Biochemist: The target is an ArnR1-like winged helix-turn-helix domain-containing protein from Thermoplasmata, possibly just one domain of it. The site is mostly helical, with aromatic and aliphatic side chains mixed among charged ones. How does an 83-residue minibinder cover the greasy parts while accommodating the charges?

The target sequence: MKNRRTQYEIYWEILTLCKNPKSYTKIINHCNLNSKIGTPYLSFLLEKKYLILLEDKTGSQYQTTEDAHVFLSLFSKMYKELFNKYASSK

The starting binder: SSSLHRFALDMMKSLINRLRRMIREAAKKAGDDPEGKKKVEEAKAVARRIVKLMKKAAKLMDPKIRKEAEKAIKEFEEFLEAV

The two are predicted to dock like this:
Amino acid sequence: MKNRRTQYEIYWEILTLCKNPKSYTKIINHCNLNSKIGTPYLSFLLEKKYLILLEDKTGSQYQTTEDAHVFLSLFSKMYKELFNKYASSK
Amino acid sequence: SSSLHRFALDMMKSLINRLRRMIREAAKKAGDDPEGKKKVEEAKAVARRIVKLMKKAAKLMDPKIRKEAEKAIKEFEEFLEAV
Repeated sequence: MKNRRTQYEIYWEILTLCKNPKSYTKIINHCNLNSKIGTPYLSFLLEKKYLILLEDKTGSQYQTTEDAHVFLSLFSKMYKELFNKYASSK
Repeated sequence: SSSLHRFALDMMKSLINRLRRMIREAAKKAGDDPEGKKKVEEAKAVARRIVKLMKKAAKLMDPKIRKEAEKAIKEFEEFLEAV
């Protein structure tokens, strides 16, 4: 999507991507961010405990907390309605 | 936690604002054009389906945050009726 995202849409993308653990580089690349923009988003999500940081042999990975999943599911359905054929045709 | 619920409320308000802008733009563009008015009603129908999901999310929030969410939803429903 080439249209400008709100900051909450970016938070949403990160949290949805990280339902399964993801590296920093994967997050930045997938969400079309750079380190100057991406690092503050990740720091905020970690501070609020919407993400946790996991350490493994290959380095640090970010995972969305279980508590967030029910809200992520509902917001996913809301965005799906927003981007259905009738809404997205505008 | 209540911090998560506050974040979810802020996401909900951001989505409401986006829907308001989309519907206002569609209504302004429509004027008296029947095809444009049909598109506005389709956008309102989408928004009403999203409102049902927002109400489900609000029920999962802590009581104080839930009341804020319900107020934001009610104000948005009033907007949809007025447009």

Structural biologist: Mainly with its first two helices. All the structures and binding outcomes here are computed, and none is measured. Every swap is in the binder, and each trial is compared with the parent sequence, the leading design at that point.

Biochemist: What about phenylalanine in place of Met22, which touches the target's Leu82?

Structural biologist: It ranks about the same, so Met22 stays. The ring finds no steady partner, suggesting that this contact contributes little.

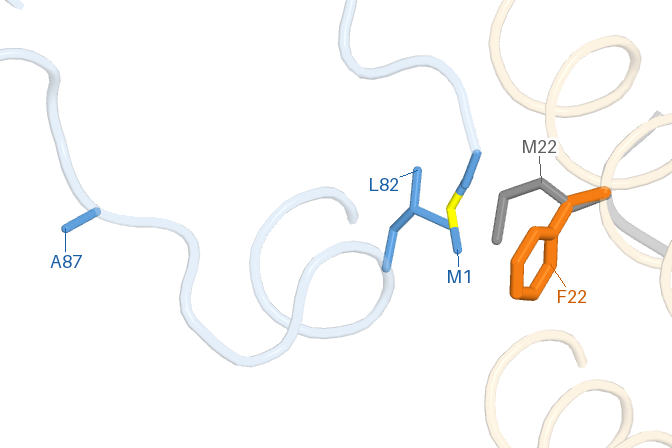
Phenylalanine in place of Met22 near target Leu82 and Ala87, with the old side chain gray, the new one orange and target residues blue. The close-ups each come from a single predicted structure, whose polar contacts are dashed; the text goes by what most predictions agree on, which may be fewer bonds.

Biochemist: And isoleucine in place of Phe7? That ring in the first helix sits among the target's Tyr8, Tyr11, Leu15, Phe44 and Tyr50.

Structural biologist: Computed binding goes down. Isoleucine reaches only Tyr8 and Phe44 of that set, so a shorter, branched side chain probably underfills this aromatic pocket.

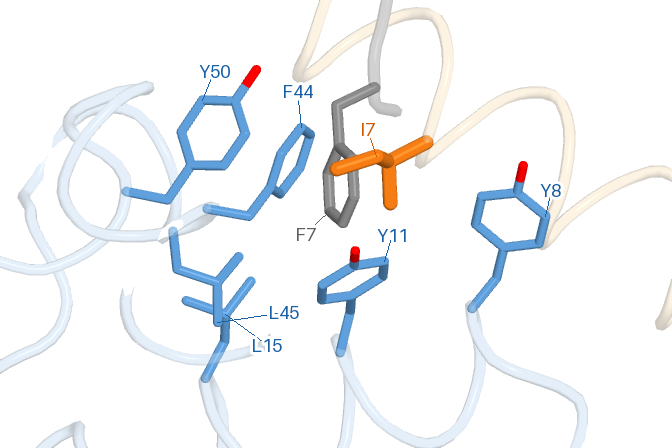
Isoleucine in place of Phe7, with target Tyr8, Tyr11, Phe44 and Tyr50.

Biochemist: In the second helix, Val46 meets target Glu81 and Ala87, and Leu53 meets target Lys77 and Met78. Suppose we put phenylalanine in place of Val46 and methionine in place of Leu53?

Structural biologist: The pair ranks far worse, and the binder can no longer be placed reliably on the target. Crowding by the ring is plausible, but neither swap can be blamed individually.

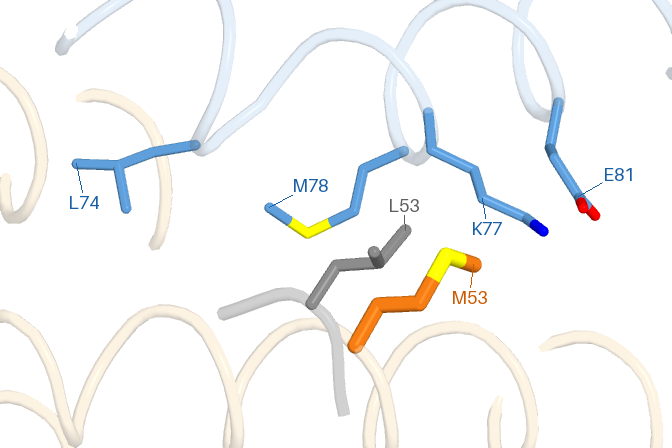
Methionine in place of Leu53, with target Leu74, Lys77, Met78 and Glu81.

Biochemist: Arg18 forms a salt bridge with target Glu9 and touches target Phe83. What does lysine in place of Arg18 do?

Structural biologist: It is expected to be a stronger binder and becomes the parent sequence. Lysine keeps the salt bridge and gives up Phe83. Its slimmer tip may fit more easily, though the contacts alone don't explain the gain.

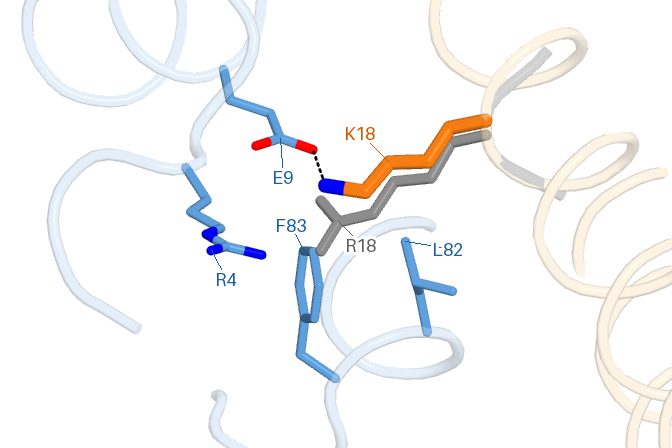
Lysine in place of Arg18, with target Glu9, Leu82 and Phe83.

Biochemist: How about methionine in place of Phe7, in the aromatic pocket, with isoleucine in place of the binder's Leu15, which rests on target Met78?

Structural biologist: Computed binding drops sharply. On the target, methionine keeps Tyr11 and Tyr50 and adds Leu45 but loses Tyr8 and Phe44, while isoleucine adds Phe75 and Tyr79. The binder's Ser3 also loses a hydrogen bond to Tyr50. Removing the ring may be costly, but the two effects can't be separated.

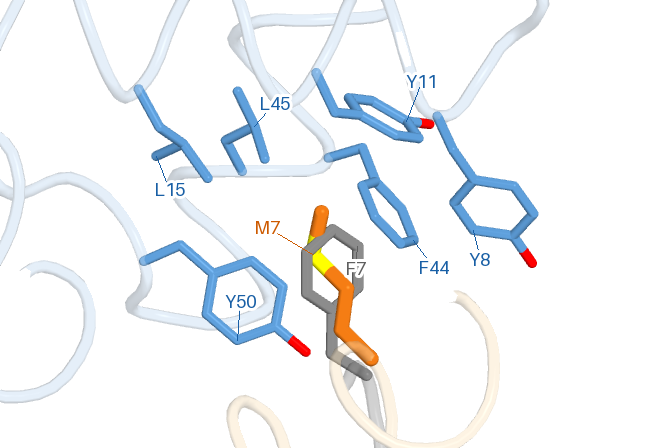
Methionine in place of Phe7, with target Tyr8, Tyr11, Phe44, Leu45 and Tyr50.

Biochemist: Glu42, in the second helix, has no regular partner on the target. What happens with lysine in place of Glu42?

Structural biologist: The ranking hardly moves, and the parent sequence stands. Lysine finds no partner either, so charge here seems unimportant.

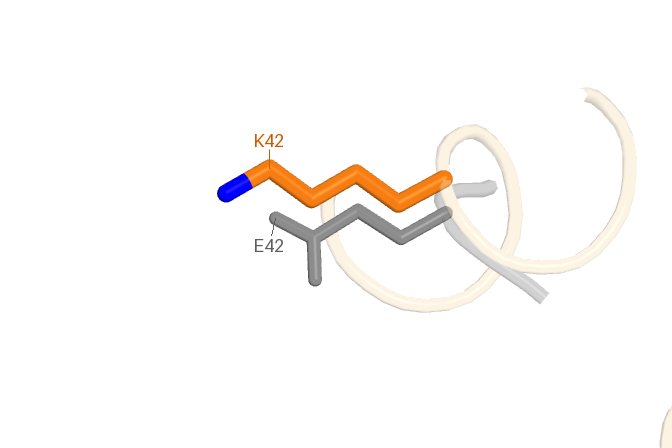
Lysine in place of Glu42, with no target residue near enough to draw.

Biochemist: And proline in place of Ser14, which lies against target Tyr8?

Structural biologist: That underperforms in silico. Proline still touches Tyr8, but Ser3 loses its side-chain hydrogen bond to target Tyr50. Lacking a backbone NH, proline may distort the first helix.

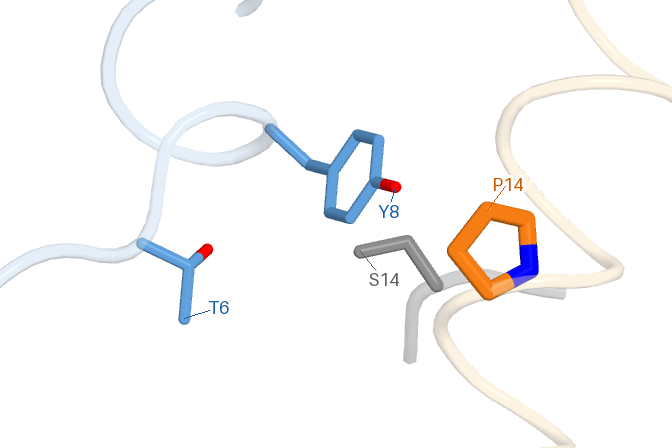
Proline in place of Ser14, with target Thr6 and Tyr8.

Biochemist: Ile50, in the binder's second helix, contacts target Met78, Glu81 and Leu82. What about glutamate in place of Ile50?

Structural biologist: It is expected to be a far weaker binder, with no dependable binding arrangement. A carboxylate there would probably be partly buried among greasy side chains and repelled by Glu81.

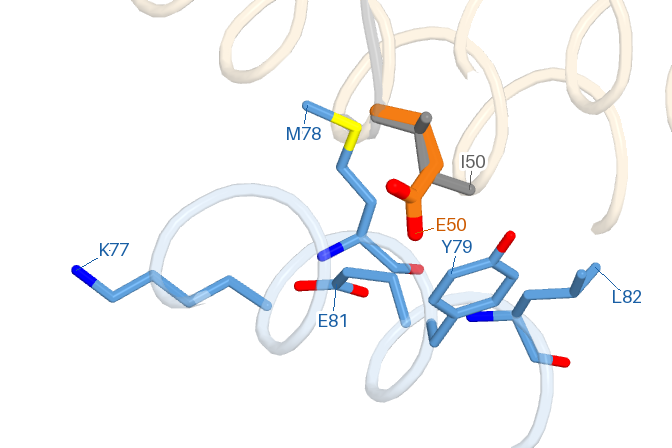
Glutamate in place of Ile50, overlaid on the earlier design's pose, with target Met78, Glu81 and Leu82.

Biochemist: Lys56 only grazes target Leu74. How does glutamine in place of Lys56 fare?

Structural biologist: It ranks level with the parent sequence and isn't kept. Glutamine settles against Leu74, apparently without adding much.

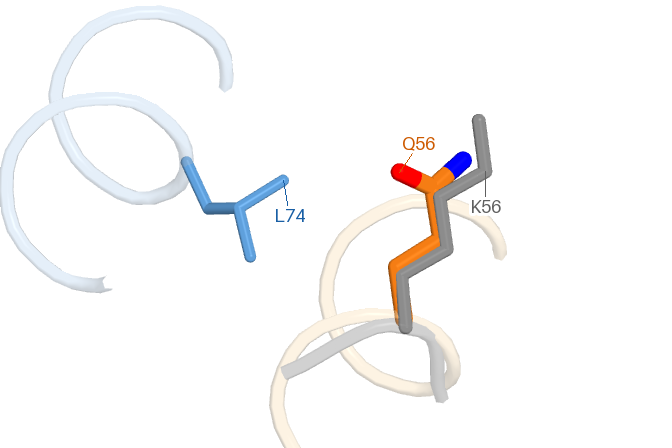
Glutamine in place of Lys56, with target Leu74.

Biochemist: And lysine in place of Glu68, in the third helix, with no lasting target contact?

Structural biologist: It ranks worse. Lysine makes no steady contact either, so the interface offers no explanation. The charge reversal might affect the binder's own fold.

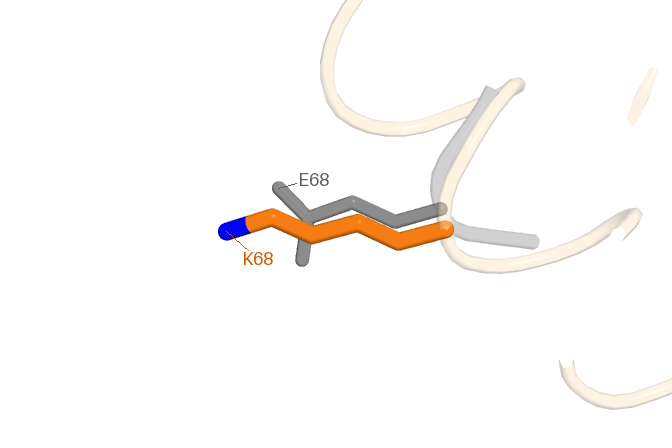
Lysine in place of Glu68, with no target residue within drawing range.

Biochemist: His5 leans on target Phe71. What comes of leucine in place of His5?

Structural biologist: Computed binding falls. Leucine still meets Phe71, but the binder's Leu4 loses that contact and Ser3 loses its side-chain bond to target Tyr50. Histidine's flat ring may seat this end of the helix better.

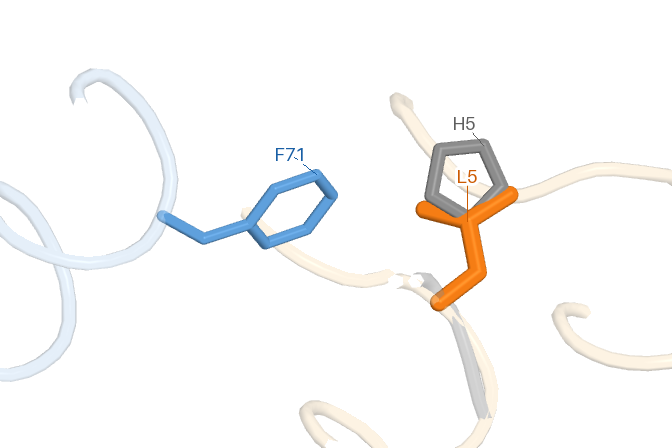
Leucine in place of His5, with target Phe71.

Biochemist: Arg49 lies against target Glu81 and forms a salt bridge with it. What about proline in place of Arg49?

Structural biologist: The ranking is essentially unchanged, and arginine stays. Proline touches Glu81 without the salt bridge, and the binder's Val46 loses contact with Glu81. That ion pair seems dispensable, though the contacts don't show why this helix tolerates proline.

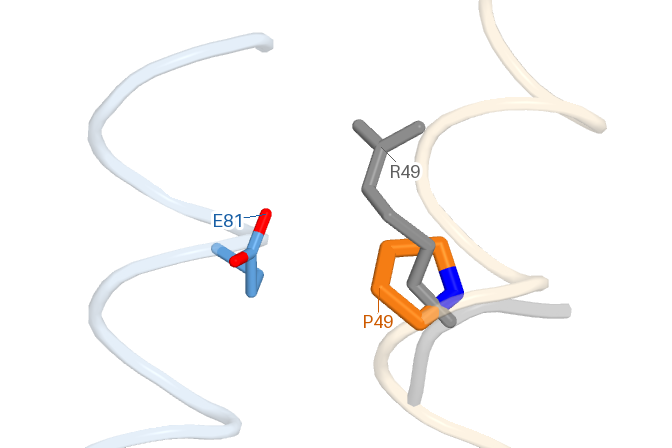
Proline in place of Arg49, with target Glu81.

Biochemist: Ser3 hydrogen-bonds to target Tyr50 through both backbone and side chain. What does valine in place of Ser3 give?

Structural biologist: A design expected to be a weaker binder. Valine keeps the backbone bond and rests against Tyr50, but it has no hydroxyl. Nonpolar contact seems a poor substitute for that hydrogen bond.

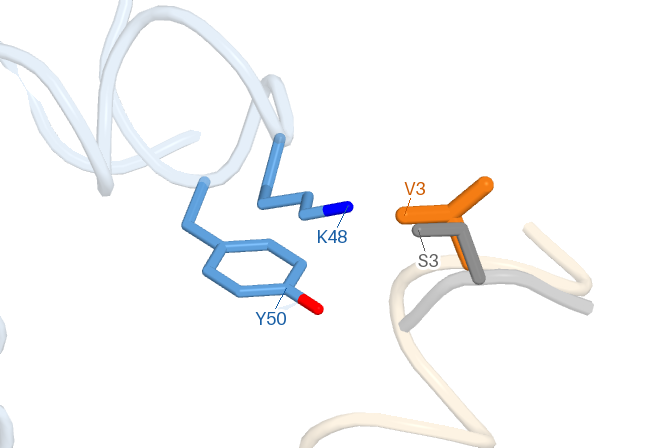
Valine in place of Ser3, with target Lys48 and Tyr50.

Biochemist: In the parent sequence, Phe7 touches target Tyr8, Tyr11, Phe44 and Tyr50. And with tyrosine in place of Phe7?

Structural biologist: It ranks far worse. The ring trades Phe44 for target Trp12, and Ser3's side-chain bond is lost. The hydroxyl probably fits poorly and displaces the ring. Taken with isoleucine and methionine, this suggests a pocket selective for phenylalanine's shape and nonpolar character.

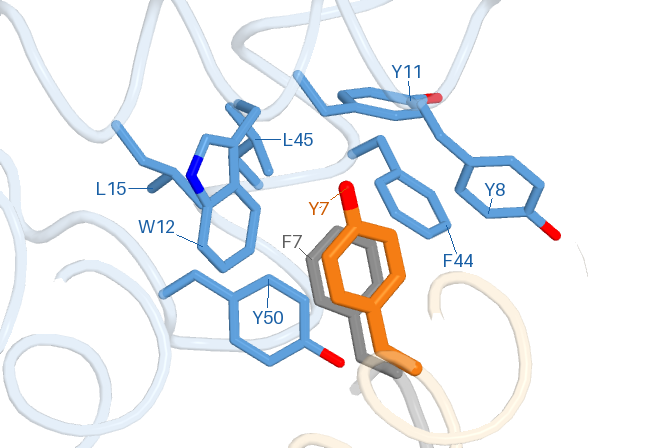
Tyrosine in place of Phe7, with target Tyr8, Tyr11, Trp12, Phe44 and Tyr50.

Biochemist: Asp10 and Ser14 both touch target Tyr8. Suppose we combine alanine in place of Asp10 with aspartate in place of Ser14?

Structural biologist: The pair outperforms the parent sequence in silico, and both swaps are carried forward. Each still touches Tyr8, and Asp14 hydrogen-bonds to Thr6 in a target loop, despite lying near the like charge of target Glu9. That bond may help, as may alanine's preference for helices, but the credit can't be divided.

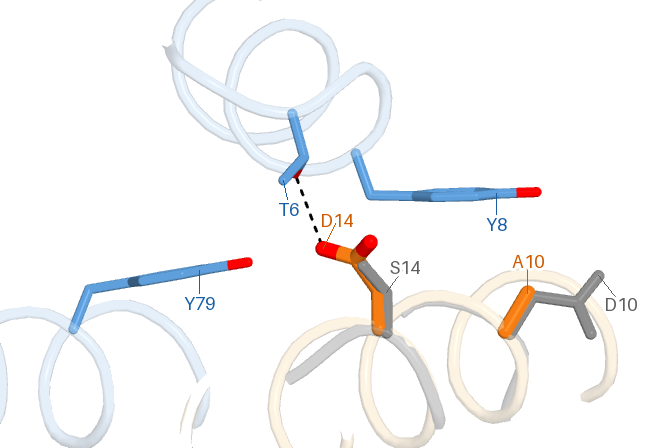
Alanine in place of Asp10 and aspartate in place of Ser14, with target Thr6, Tyr8 and Tyr79.

Biochemist: What about leucine in place of Met11, which contacts target Tyr8, Trp12 and Phe75, plus tryptophan in place of the binder's Leu15, beside target Met78?

Structural biologist: Computed binding goes down steeply. Leucine loses Trp12, while tryptophan spreads across target Met78, Tyr79 and Leu82. Lost reach at position 11, excess bulk at 15, or both could be responsible.

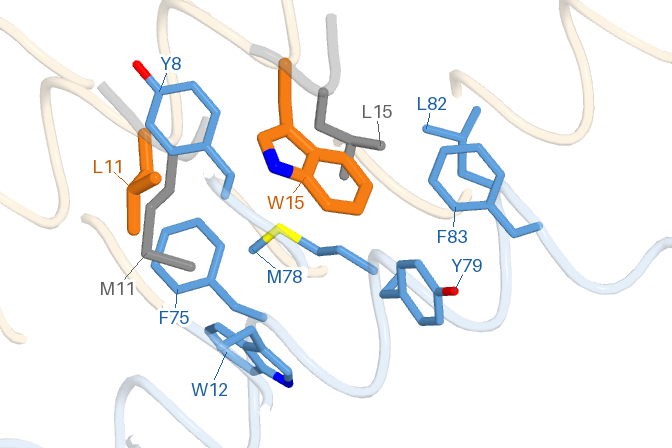
Leucine in place of Met11 and tryptophan in place of Leu15, with target Trp12, Phe75, Met78, Tyr79 and Leu82.

Biochemist: And alanine in place of Lys29, a first-helix residue with no persistent target contact?

Structural biologist: There is no clear difference in rank, so lysine remains. Alanine has no steady partner either, as expected outside the interface.

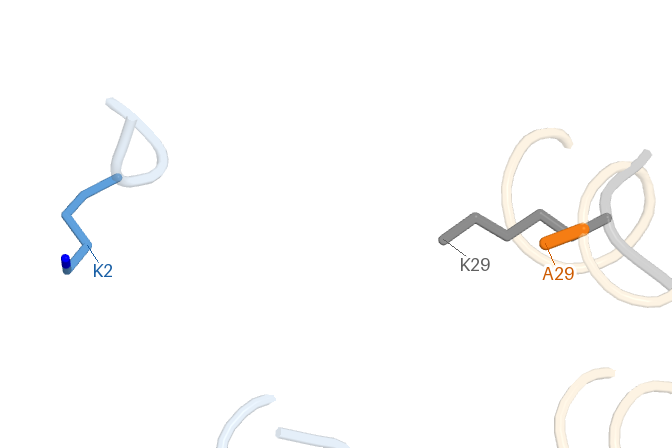
Alanine in place of Lys29, with target Lys2.

Biochemist: The binder's Ala8 touches target Phe71. How does isoleucine in place of Ala8 compare?

Structural biologist: Computed binding goes up, and this becomes the parent sequence. Isoleucine spans target Phe71 and Phe75, although the binder's Leu4 loses Phe71 and its Met12 loses Phe75. The larger side chain probably fills space between the rings that a methyl group leaves empty.

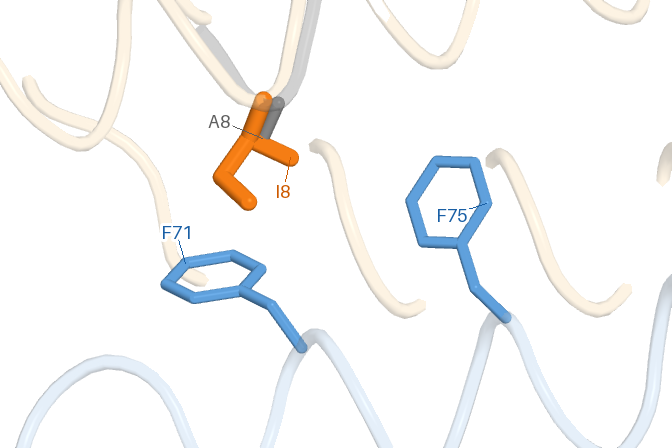
Isoleucine in place of Ala8, with target Phe71 and Phe75.

Biochemist: Lys18 now pairs with target Glu9 and touches target Leu82, while Ala43 just brushes target Lys85. What about alanine in place of Lys18 with serine in place of Ala43?

Structural biologist: That underperforms badly in silico. Ala18 has no steady target contact, and Ser43 still only skims Lys85. Losing the salt bridge and the lysine's packing is the likelier cause, though serine could contribute.

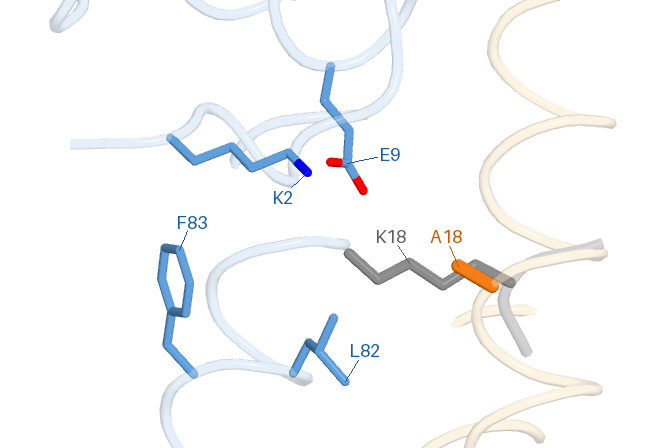
Alanine in place of Lys18, with target Glu9, Leu82 and Phe83.

Biochemist: Which design comes out on top?

Structural biologist: The one carrying Ile8, Ala10, Asp14 and Lys18. It ranks far better than the start, and its interface is predicted with confidence.

Its sequence: SSSLHRFILAMMKDLINKLRRMIREAAKKAGDDPEGKKKVEEAKAVARRIVKLMKKAAKLMDPKIRKEAEKAIKEFEEFLEAV

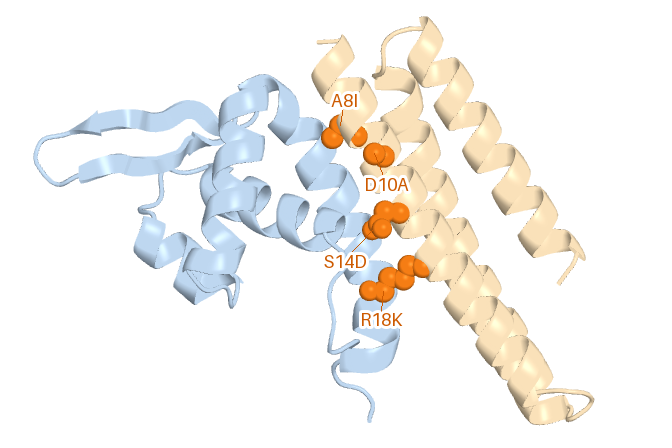
The final complex, with the target pale blue, the binder pale orange and side chains that differ from the start as orange spheres.

Biochemist: So what does this target want from a binder?

Structural biologist: The predictions favor a first helix with closely fitted nonpolar side chains: Phe7 in the aromatic pocket, Ile8 across target Phe71 and Phe75, and His5's ring also against Phe71. Met11 and Leu15 are worth retaining, although they change only in paired swaps. Around these, the favored polar anchors are Ser3's hydroxyl at target Tyr50, lysine at 18 facing target Glu9, and Asp14 at target Thr6, accompanied by Ala10. On the second helix, they favor hydrophobic Ile50 against target Met78, with Val46 and Leu53 left in place.

Positions 22, 29, 42, 49 and 56 tolerate the swaps tried. The predictions argue against a smaller or hydroxylated side chain at 7, proline at 14, an acid at 50, lysine at 68, and giving up the polar partners of target Tyr50 and Glu9.